# Mutating a nanobody against a Bacteroidales helix-turn-helix protein

The target was a helix-turn-helix domain-containing protein from Bacteroidales.

Target sequence, possibly a single domain of the protein: EAWLEWSRNIALSLVEYMESNGLNRNGLAERLGGSPQYISKILSGKVNFSFKSIAELEQKLNIKLLDVLELA

Starting nanobody, numbered sequentially rather than by an antibody scheme: QVQLVESGGGLVQAGGSLRLSCAASGFTLSGYDAWWYRQAPGKEREWVAAISRLGSLIWYADSVKGRFTISRDNAKNTVYLQMNSLKPEDTAVYYCNVNKFRGGRMVERYWGQGTQVTVSA

Predicted structure:
Amino acid sequence: EAWLEWSRNIALSLVEYMESNGLNRNGLAERLGGSPQYISKILSGKVNFSFKSIAELEQKLNIKLLDVLELA
Amino acid sequence: QVQLVESGGGLVQAGGSLRLSCAASGFTLSGYDAWWYRQAPGKEREWVAAISRLGSLIWYADSVKGRFTISRDNAKNTVYLQMNSLKPEDTAVYYCNVNKFRGGRMVERYWGQGTQVTVSA
Repeated sequence: EAWLEWSRNIALSLVEYMESNGLNRNGLAERLGGSPQYISKILSGKVNFSFKSIAELEQKLNIKLLDVLELA
Repeated sequence: QVQLVESGGGLVQAGGSLRLSCAASGFTLSGYDAWWYRQAPGKEREWVAAISRLGSLIWYADSVKGRFTISRDNAKNTVYLQMNSLKPEDTAVYYCNVNKFRGGRMVERYWGQGTQVTVSA
């Protein structure tokens, strides 16, 4: 339940990144080194992201997705 | 004064339709992602639908998929929930929630006060 909300919030942050950078889904796929299928998955709002995968997204896009203060 | 106000709730027979509105005053909704939640008496609040700030990403809970449509009109500063084929189990107080992210961090969140939807058998 809570992790589904987190998945949706991460997906919305990625859409914000796309819109701020003028990227469509193919453009995001290029930046992440992934497939269009992978992009559809991470934007589905149903992905159980690992801490490792969140860190990889943050590094590749130079954005913040995890706020430790909100988790505490 | 910042405010979110839901409207459009009421009593309707099963199979009927209602359109809920969530209007913002004192701030501009175009920078916010929007959610609808609902809470039936004695139950925990459950998520219903979400729409991104520009409408490019839309999601629905499985229980309402195909029957409910979330939309937004940023020029009217309003988010909508069109509810069709209503069932008695859709009876709940419906809440609008909007969130703004900056640099991946949630920096603003507002909740409405809720609007009652009652679906009679």

All structures and binding outcomes here were predicted by computer, and none came from an assay.

1. Binding to the target under D33Y/S52T/L57V/R105Y was predicted to be impaired. In the starting design, which served as the reference, binder D33 lay against target L12, binder L57 against target V15, and binder R105 formed a salt bridge with target D67. Tyrosine cannot keep that charge pair, but the mutant had no reliable pose, so the cause stayed open. The mutations were dropped.

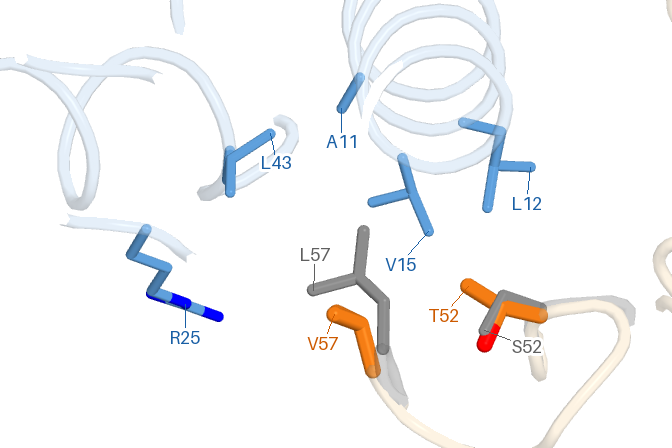
L57V and S52T laid onto the reference pose near target L12, V15 and L43, with old side chains in gray, new ones in orange and target residues in blue. Each close-up shows one of several predicted models, with close polar atoms joined by dashes; the description keeps to bonds found in a majority of the models.

2. Mutant L54D/S56V/L57F/W59L had lower predicted affinity than the reference and was discarded. Binder W59 had spanned target R8, A11, L12, S44 and G45, hydrogen bonding to the backbone at L43 and S44, while binder L54 and S56 had met target E19. The new pose was uncertain. Plausible costs included shrinking the tryptophan, removing the serine hydroxyl and placing an aspartate near a glutamate.

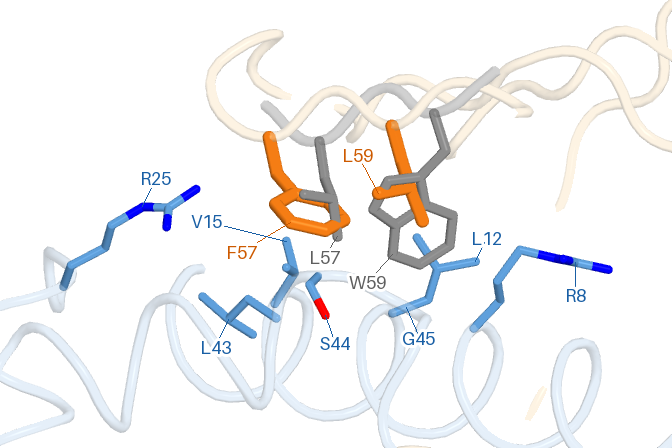
W59L and L57F with target R8, L12, V15 and L43 to G45.

3. With S52K/L57I/F101N/R102I, the binder was predicted to grip the target far worse. Binder S52 had only brushed target L12 and V15, hydrophobic neighbors that would probably suit a long, charged lysine poorly. F101N also removed the ring that had rested on target N9. No dependable placement emerged to test either idea, and the reference stood.

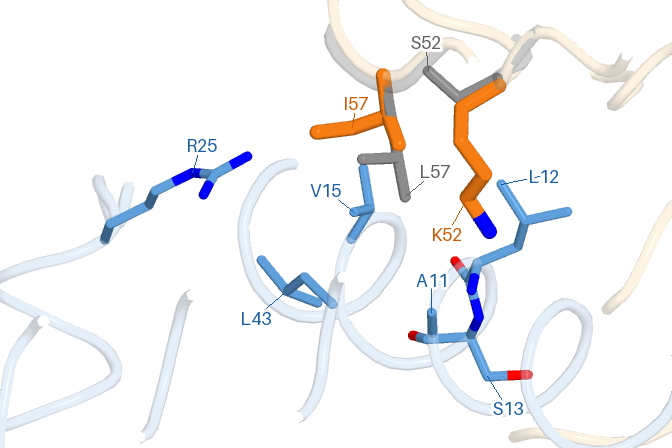
L57I and S52K laid onto the reference pose beside target L12, V15 and L43.

4. Binding under F101Y/G103R was predicted to be roughly preserved. Where binder F101 had simply touched target N9, the tyrosine hydrogen bonded to it and reached target E16. Binder R103 added a backbone-to-backbone hydrogen bond with target K64. These gains may have been offset, since binder R53 lost its salt bridge to target E19 and binder D33 came close to the similarly charged target E16 and E19. Neither mutation was kept.

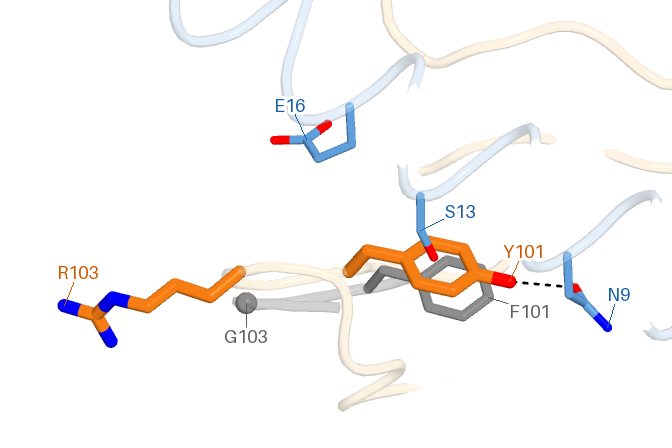
F101Y and G103R with target N9, S13 and E16.

5. For mutant S52L/W59F/R102Q/R105L, computed affinity fell far below that of the reference, which stayed in place. Phenylalanine lacks the ring NH that lets binder W59 donate a hydrogen bond, and leucine cannot replace the salt bridge from binder R105 to target D67. Either loss, or extra bulk at binder position 52, could have mattered, but the complex was too uncertain to say.

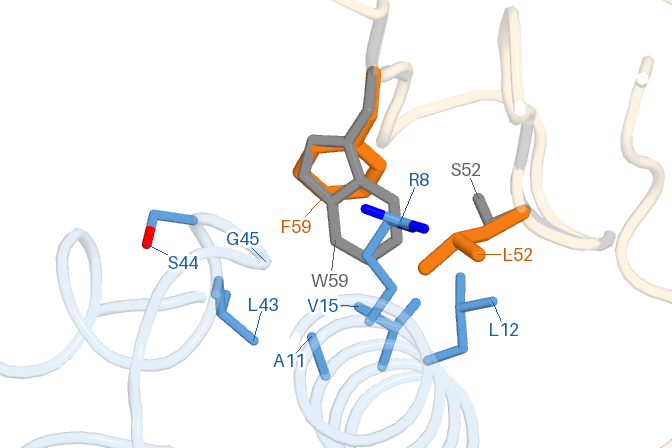
W59F and S52L laid onto the reference pose near target R8, L12, V15, L43 and S44.

6. With S56F/R105N, the binder was expected to hold the target less well, and the pair was set aside. Both mutations replaced side chains that had engaged acidic target residues: S56 had hydrogen bonded to target E19, and R105 had paired with target D67. Without a trustworthy pose, their effects could not be separated.

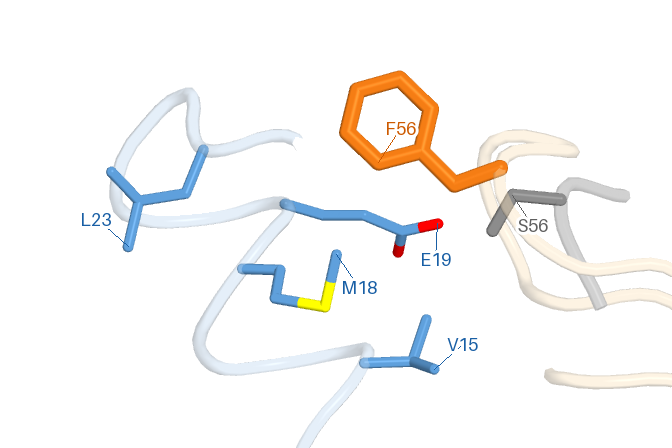
S56F with target V15, M18, E19 and L23.

7. Predicted binding under S56G/F101L was about unchanged, so the reference remained. The glycine gave up the hydrogen bond to target E19, and the leucine leaned on target L12 where phenylalanine had met N9. Binder Y37 gained a hydrogen bond to target E5, and binder L57 reached target L43, perhaps compensating. The S56 hydroxyl seemed dispensable in this setting.

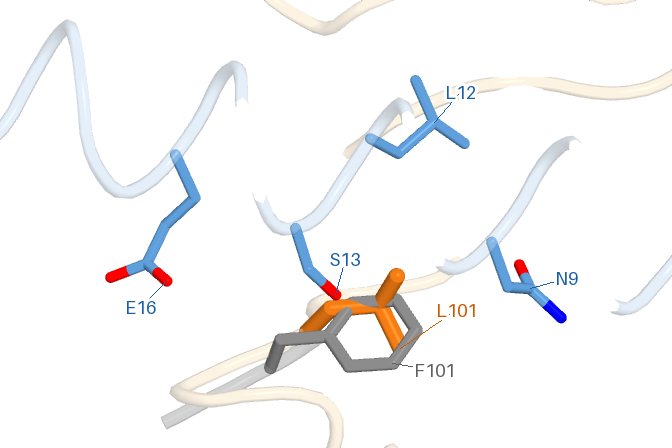
F101L with target N9, L12, S13 and E16.

8. Mutant R53E/G103F showed decreased modelled affinity relative to the reference and was rejected. Binder R53 had formed a salt bridge with target E19, so reversing its charge probably turned attraction into repulsion. However, the pose was unresolved, and putting a bulky ring in place of a flexible CDR3 glycine may also have hurt.

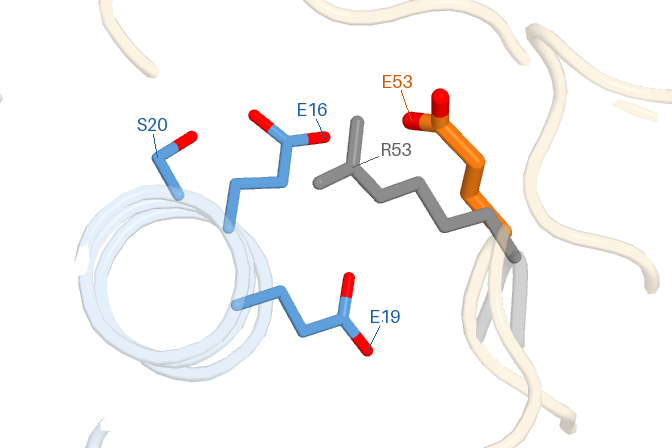
R53E with target E16, E19 and S20.

9. With D33Y/W59Y/R102N/G104K, the predicted grip weakened, and nothing was carried forward. Both tyrosines replaced residues that had touched target L12. The lysine replaced a glycine that had skimmed target S13, K64 and L65, possibly bringing two positive charges together. The mutant could not be placed well enough to confirm this.

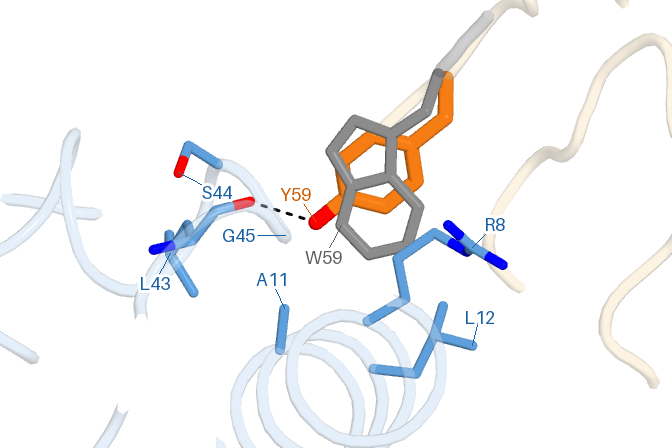
W59Y with target R8, A11, L12 and L43 to G45.

10. Binding under S52M/M106K was computed to be impaired, leaving the reference as it was. The original residues had made only glancing contacts, binder S52 with target L12 and V15, and binder M106 with target N9. Those contacts explained little, and the new pose was unreliable, though position 52 may have lacked room for methionine.

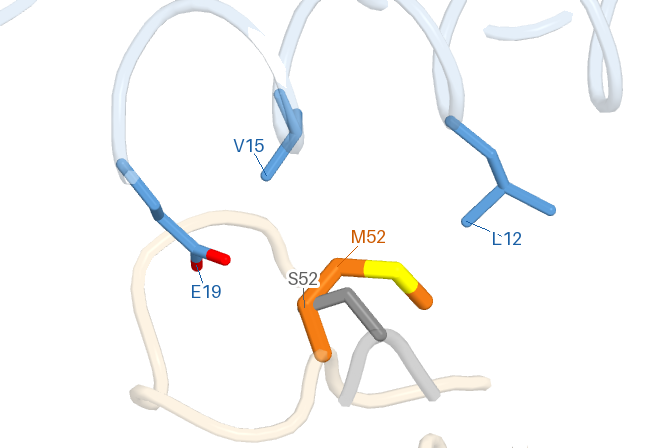
S52M with target L12, V15 and E19.

11. Mutant S52L/G104W lost predicted affinity relative to the reference and was dropped. Two small binder residues lying close to the target, S52 by target V15 and G104 by target S13 and K64, became much larger. Crowding was a reasonable guess, although no convincing complex was obtained.

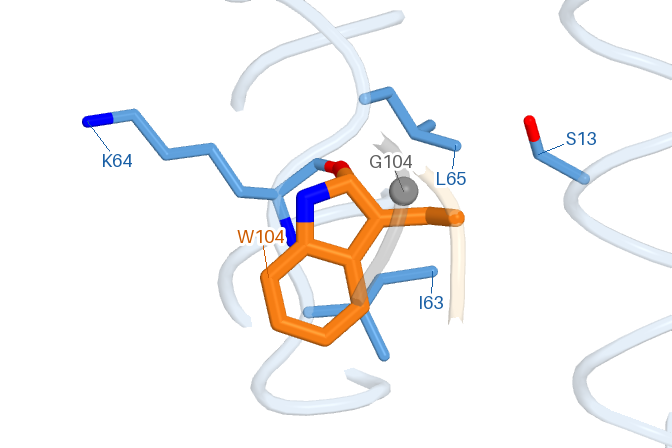
G104W with target S13, I63, K64 and L65.

12. With D33S/G103N, the binder was predicted to grip the target better, and this became the reference. Binder S33 kept the contact with target L12 while shedding a negative charge near an acidic stretch of helix. Binder N103 made a backbone-to-backbone hydrogen bond with target K64, which the glycine had only grazed. Binder Y37 and S52 gained hydrogen bonds to target E5 and E19 respectively, although binder R53 lost its salt bridge to E19. Mutant 4 had made the K64 bond without a net gain, which suggested, without proving, that removing the charge helped.

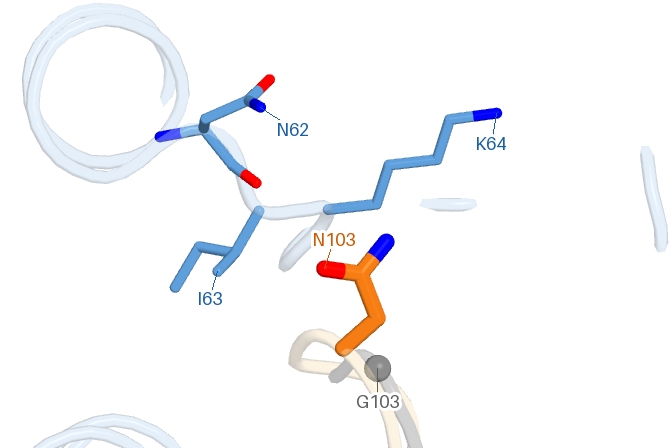
G103N with target N62, I63 and K64.

13. Binding under N99T/R102D was predicted to improve, and both mutations joined the reference. Neither position had a lasting contact with the target before or after. Elsewhere, binder M106 settled against target N9 and binder S33 left target L12. The contacts did not explain the gain, which may have come from a change in the shape of CDR3.

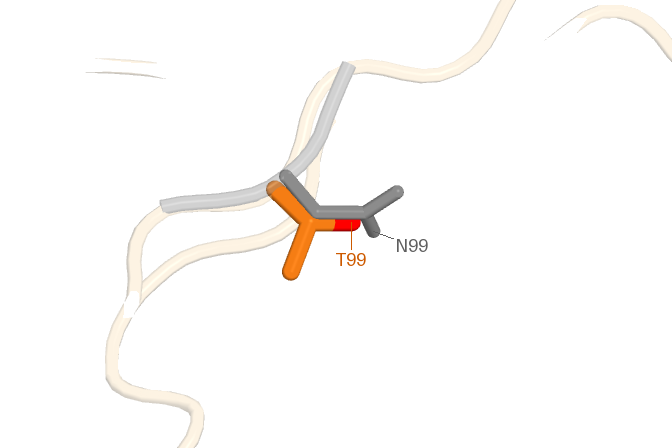
N99T, with no target residue near enough to be drawn.

14. Mutant S56D/W59I/F101Y/G104T roughly matched the reference in predicted affinity and was not adopted. In CDR2, binder D56 traded hydrogen bonds to target E19 for an unfavorable pairing of negative charges, and binder S52 and L54 lost their bonds to it too. Binder I59 kept only target R8 and L12 from the tryptophan's broad footprint. In CDR3, binder Y101 added a hydrogen bond to target N9, while T104 nestled against target S13, I63 and L65 and bonded to the K64 backbone. Gains in one loop may have balanced losses in the other.

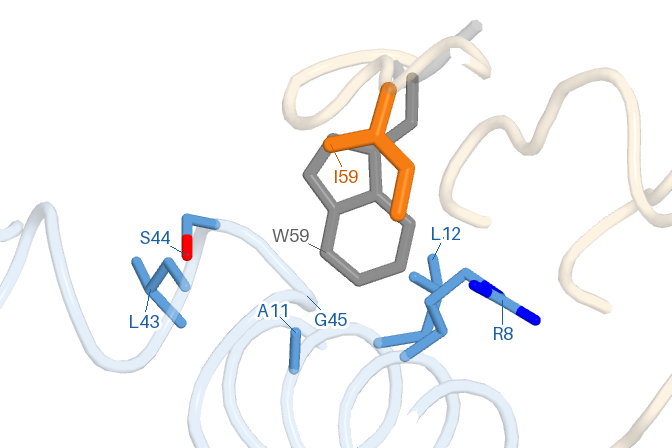
W59I with target R8, A11, L12 and L43 to G45.

15. With R53K/L54R/L57I/D102S, the modelled grip was far worse, and the reference held. The local changes were modest: binder K53 kept the salt bridge that arginine now made with target E16, R54 still met target E19, I57 still met target V15, and S102 stayed off the interface. However, binder W59 lost target R8 and G45, and binder M106 lost target N9. That hinted at a shift in seating but hardly explained so large a drop.

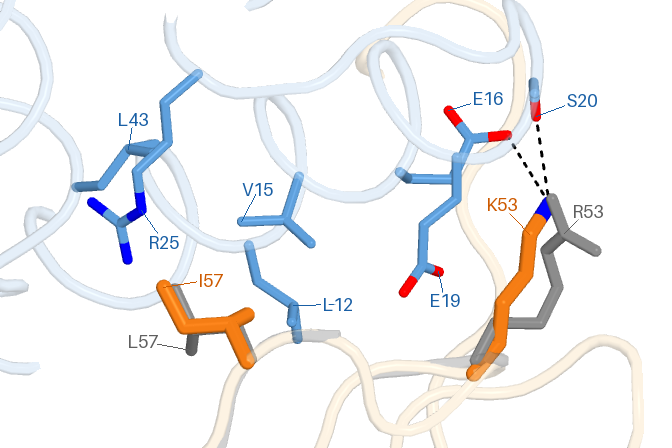
R53K and L57I with target V15, E16, E19 and S20.

16. Binding under F101L/N103W/G104A/R109K was predicted to be severely impaired, and the mutant was discarded. Binder W103 gained packing against target E16, Y17, S20 and I63, but binder L101 kept only target L12, giving up S13 and E16. Binder A104 lost the glycine's backbone hydrogen bond to target S13. Target E5 lost both its salt bridge with binder R109 and its contacts with binder Y37. The tryptophan's added surface apparently could not make up for all this.

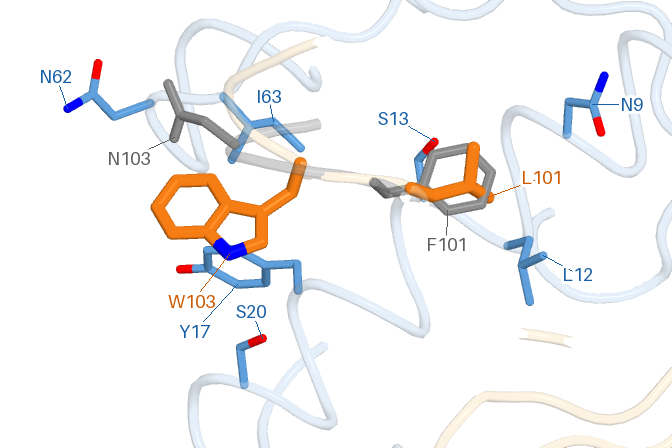
N103W and F101L with target L12, S13, Y17, S20 and I63.

17. Mutant R53P/R109K had far lower computed affinity than the reference and was not kept. Binder R53 had formed a salt bridge with target E16 and hydrogen bonds with target E19 and S20, whereas proline merely grazed E19. Binder K109 again failed to reproduce the salt bridge to target E5, perhaps because lysine is shorter than arginine and offers fewer hydrogen bond donors. Either mutation could have been responsible.

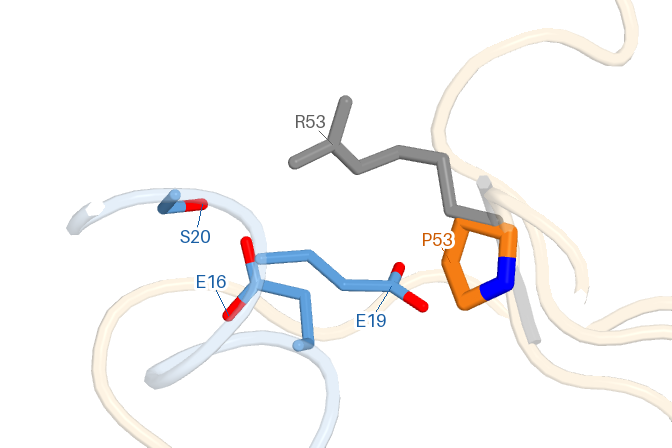
R53P with target E16, E19 and S20.

18. With R53P/L57A/F101Y/E108A, the binder was predicted to grip the target better, making it the new reference. Binder Y101 kept the ring's contacts with target L12, S13 and E16 and added packing and a hydrogen bond at N9. Binder P53 rested on target E16 without the arginine's polar bonds, and position 108 stayed off the interface. The smaller A57 still touched target V15, and may have made room for binder S52 and W59, which now packed there too, W59 leaving target R8, S44 and G45. No single mutation could take the credit, but the tolerance of proline here cast suspicion on R109K in mutant 17.

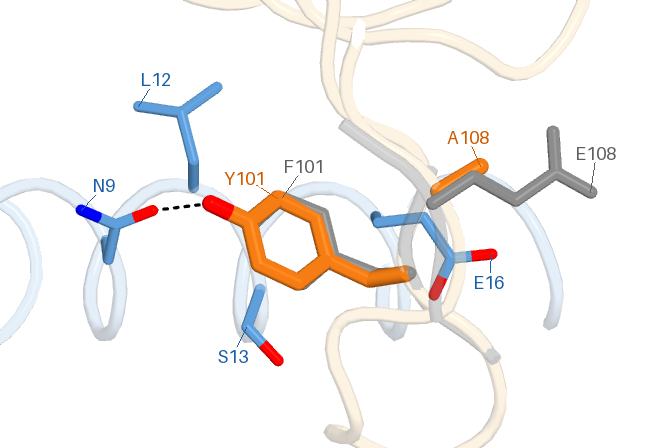
F101Y and E108A with target N9, L12, S13 and E16.

19. Predicted binding under S52A/L54F/R105H/R109N was greatly impaired, and the reference was retained. Binder A52 lost the serine's hydrogen bond to target E19 and most of its contact with V15, while F54 behaved much as leucine had. Binder H105 engaged target D67 in place of the arginine's backbone pairing with target K64. Binder R109 had by now only brushed target E70, and asparagine made no stable contact. Hydrogen bonds from binder Y37 to target E5 and binder Y101 to target N9 also vanished, suggesting a wider loosening.

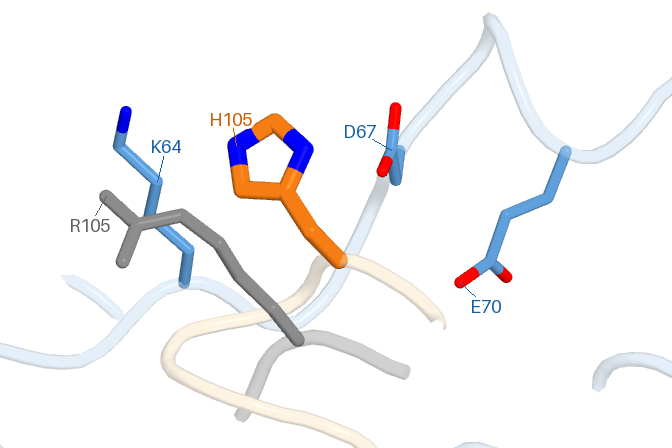
R105H with target K64, D67 and E70.

The best design overall was mutant 18, which accumulated D33S/R53P/L57A/N99T/F101Y/R102D/G103N/E108A. It was predicted to bind far better than the starting nanobody, and its interface was modelled with confidence.

Final sequence: QVQLVESGGGLVQAGGSLRLSCAASGFTLSGYSAWWYRQAPGKEREWVAAISPLGSAIWYADSVKGRFTISRDNAKNTVYLQMNSLKPEDTAVYYCNVTKYDNGRMVARYWGQGTQVTVSA

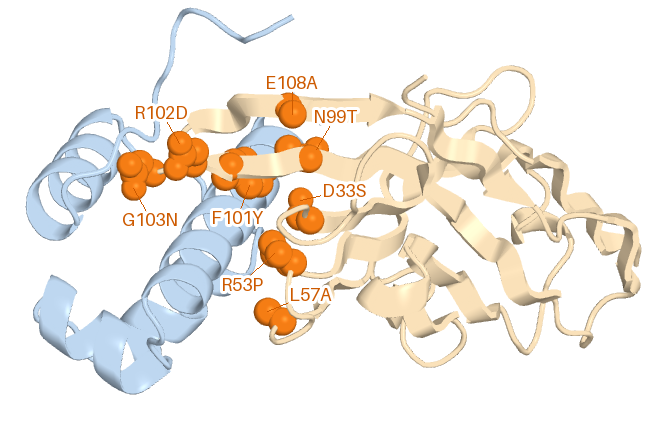
The whole final complex, with the target in pale blue, the binder in pale orange and side chains that differ from the start as orange spheres.

The predictions favored a binder that covered the hydrophobic middle of the target's helix, around A11, L12 and V15, and hydrogen bonded to the polar residues on either side. Aromatic binder residues supplied much of the cover: W35 and W47 at target R8, W59 over the hydrophobic patch, and Y101 along target N9 to E16. Tyrosines at binder positions 37 and 101 also bonded to target E5 and N9, though F101Y accompanied a gain in only one combination.

Around that core, the predictions favored small, uncharged side chains at binder positions 33, 52 and 57. The hydroxyls of binder S52 and S56 and the backbone at L54 and S56 held target E19. In CDR3, the backbones of N103 and R105 paired with target K64, and that of G104 bonded to target S13.

The changes to avoid were less certain, because no mutation was tried alone. Every mutant that replaced binder S52, L54, R105 or R109 had weaker predicted binding, as did those with tyrosine at 33 or a hydrophobic side chain at 56. Acidic residues facing target E16 and E19 were never part of an improvement. On balance, the predictions favored keeping that side of the binder compact and free of negative charge, with its hydrogen bond donors intact.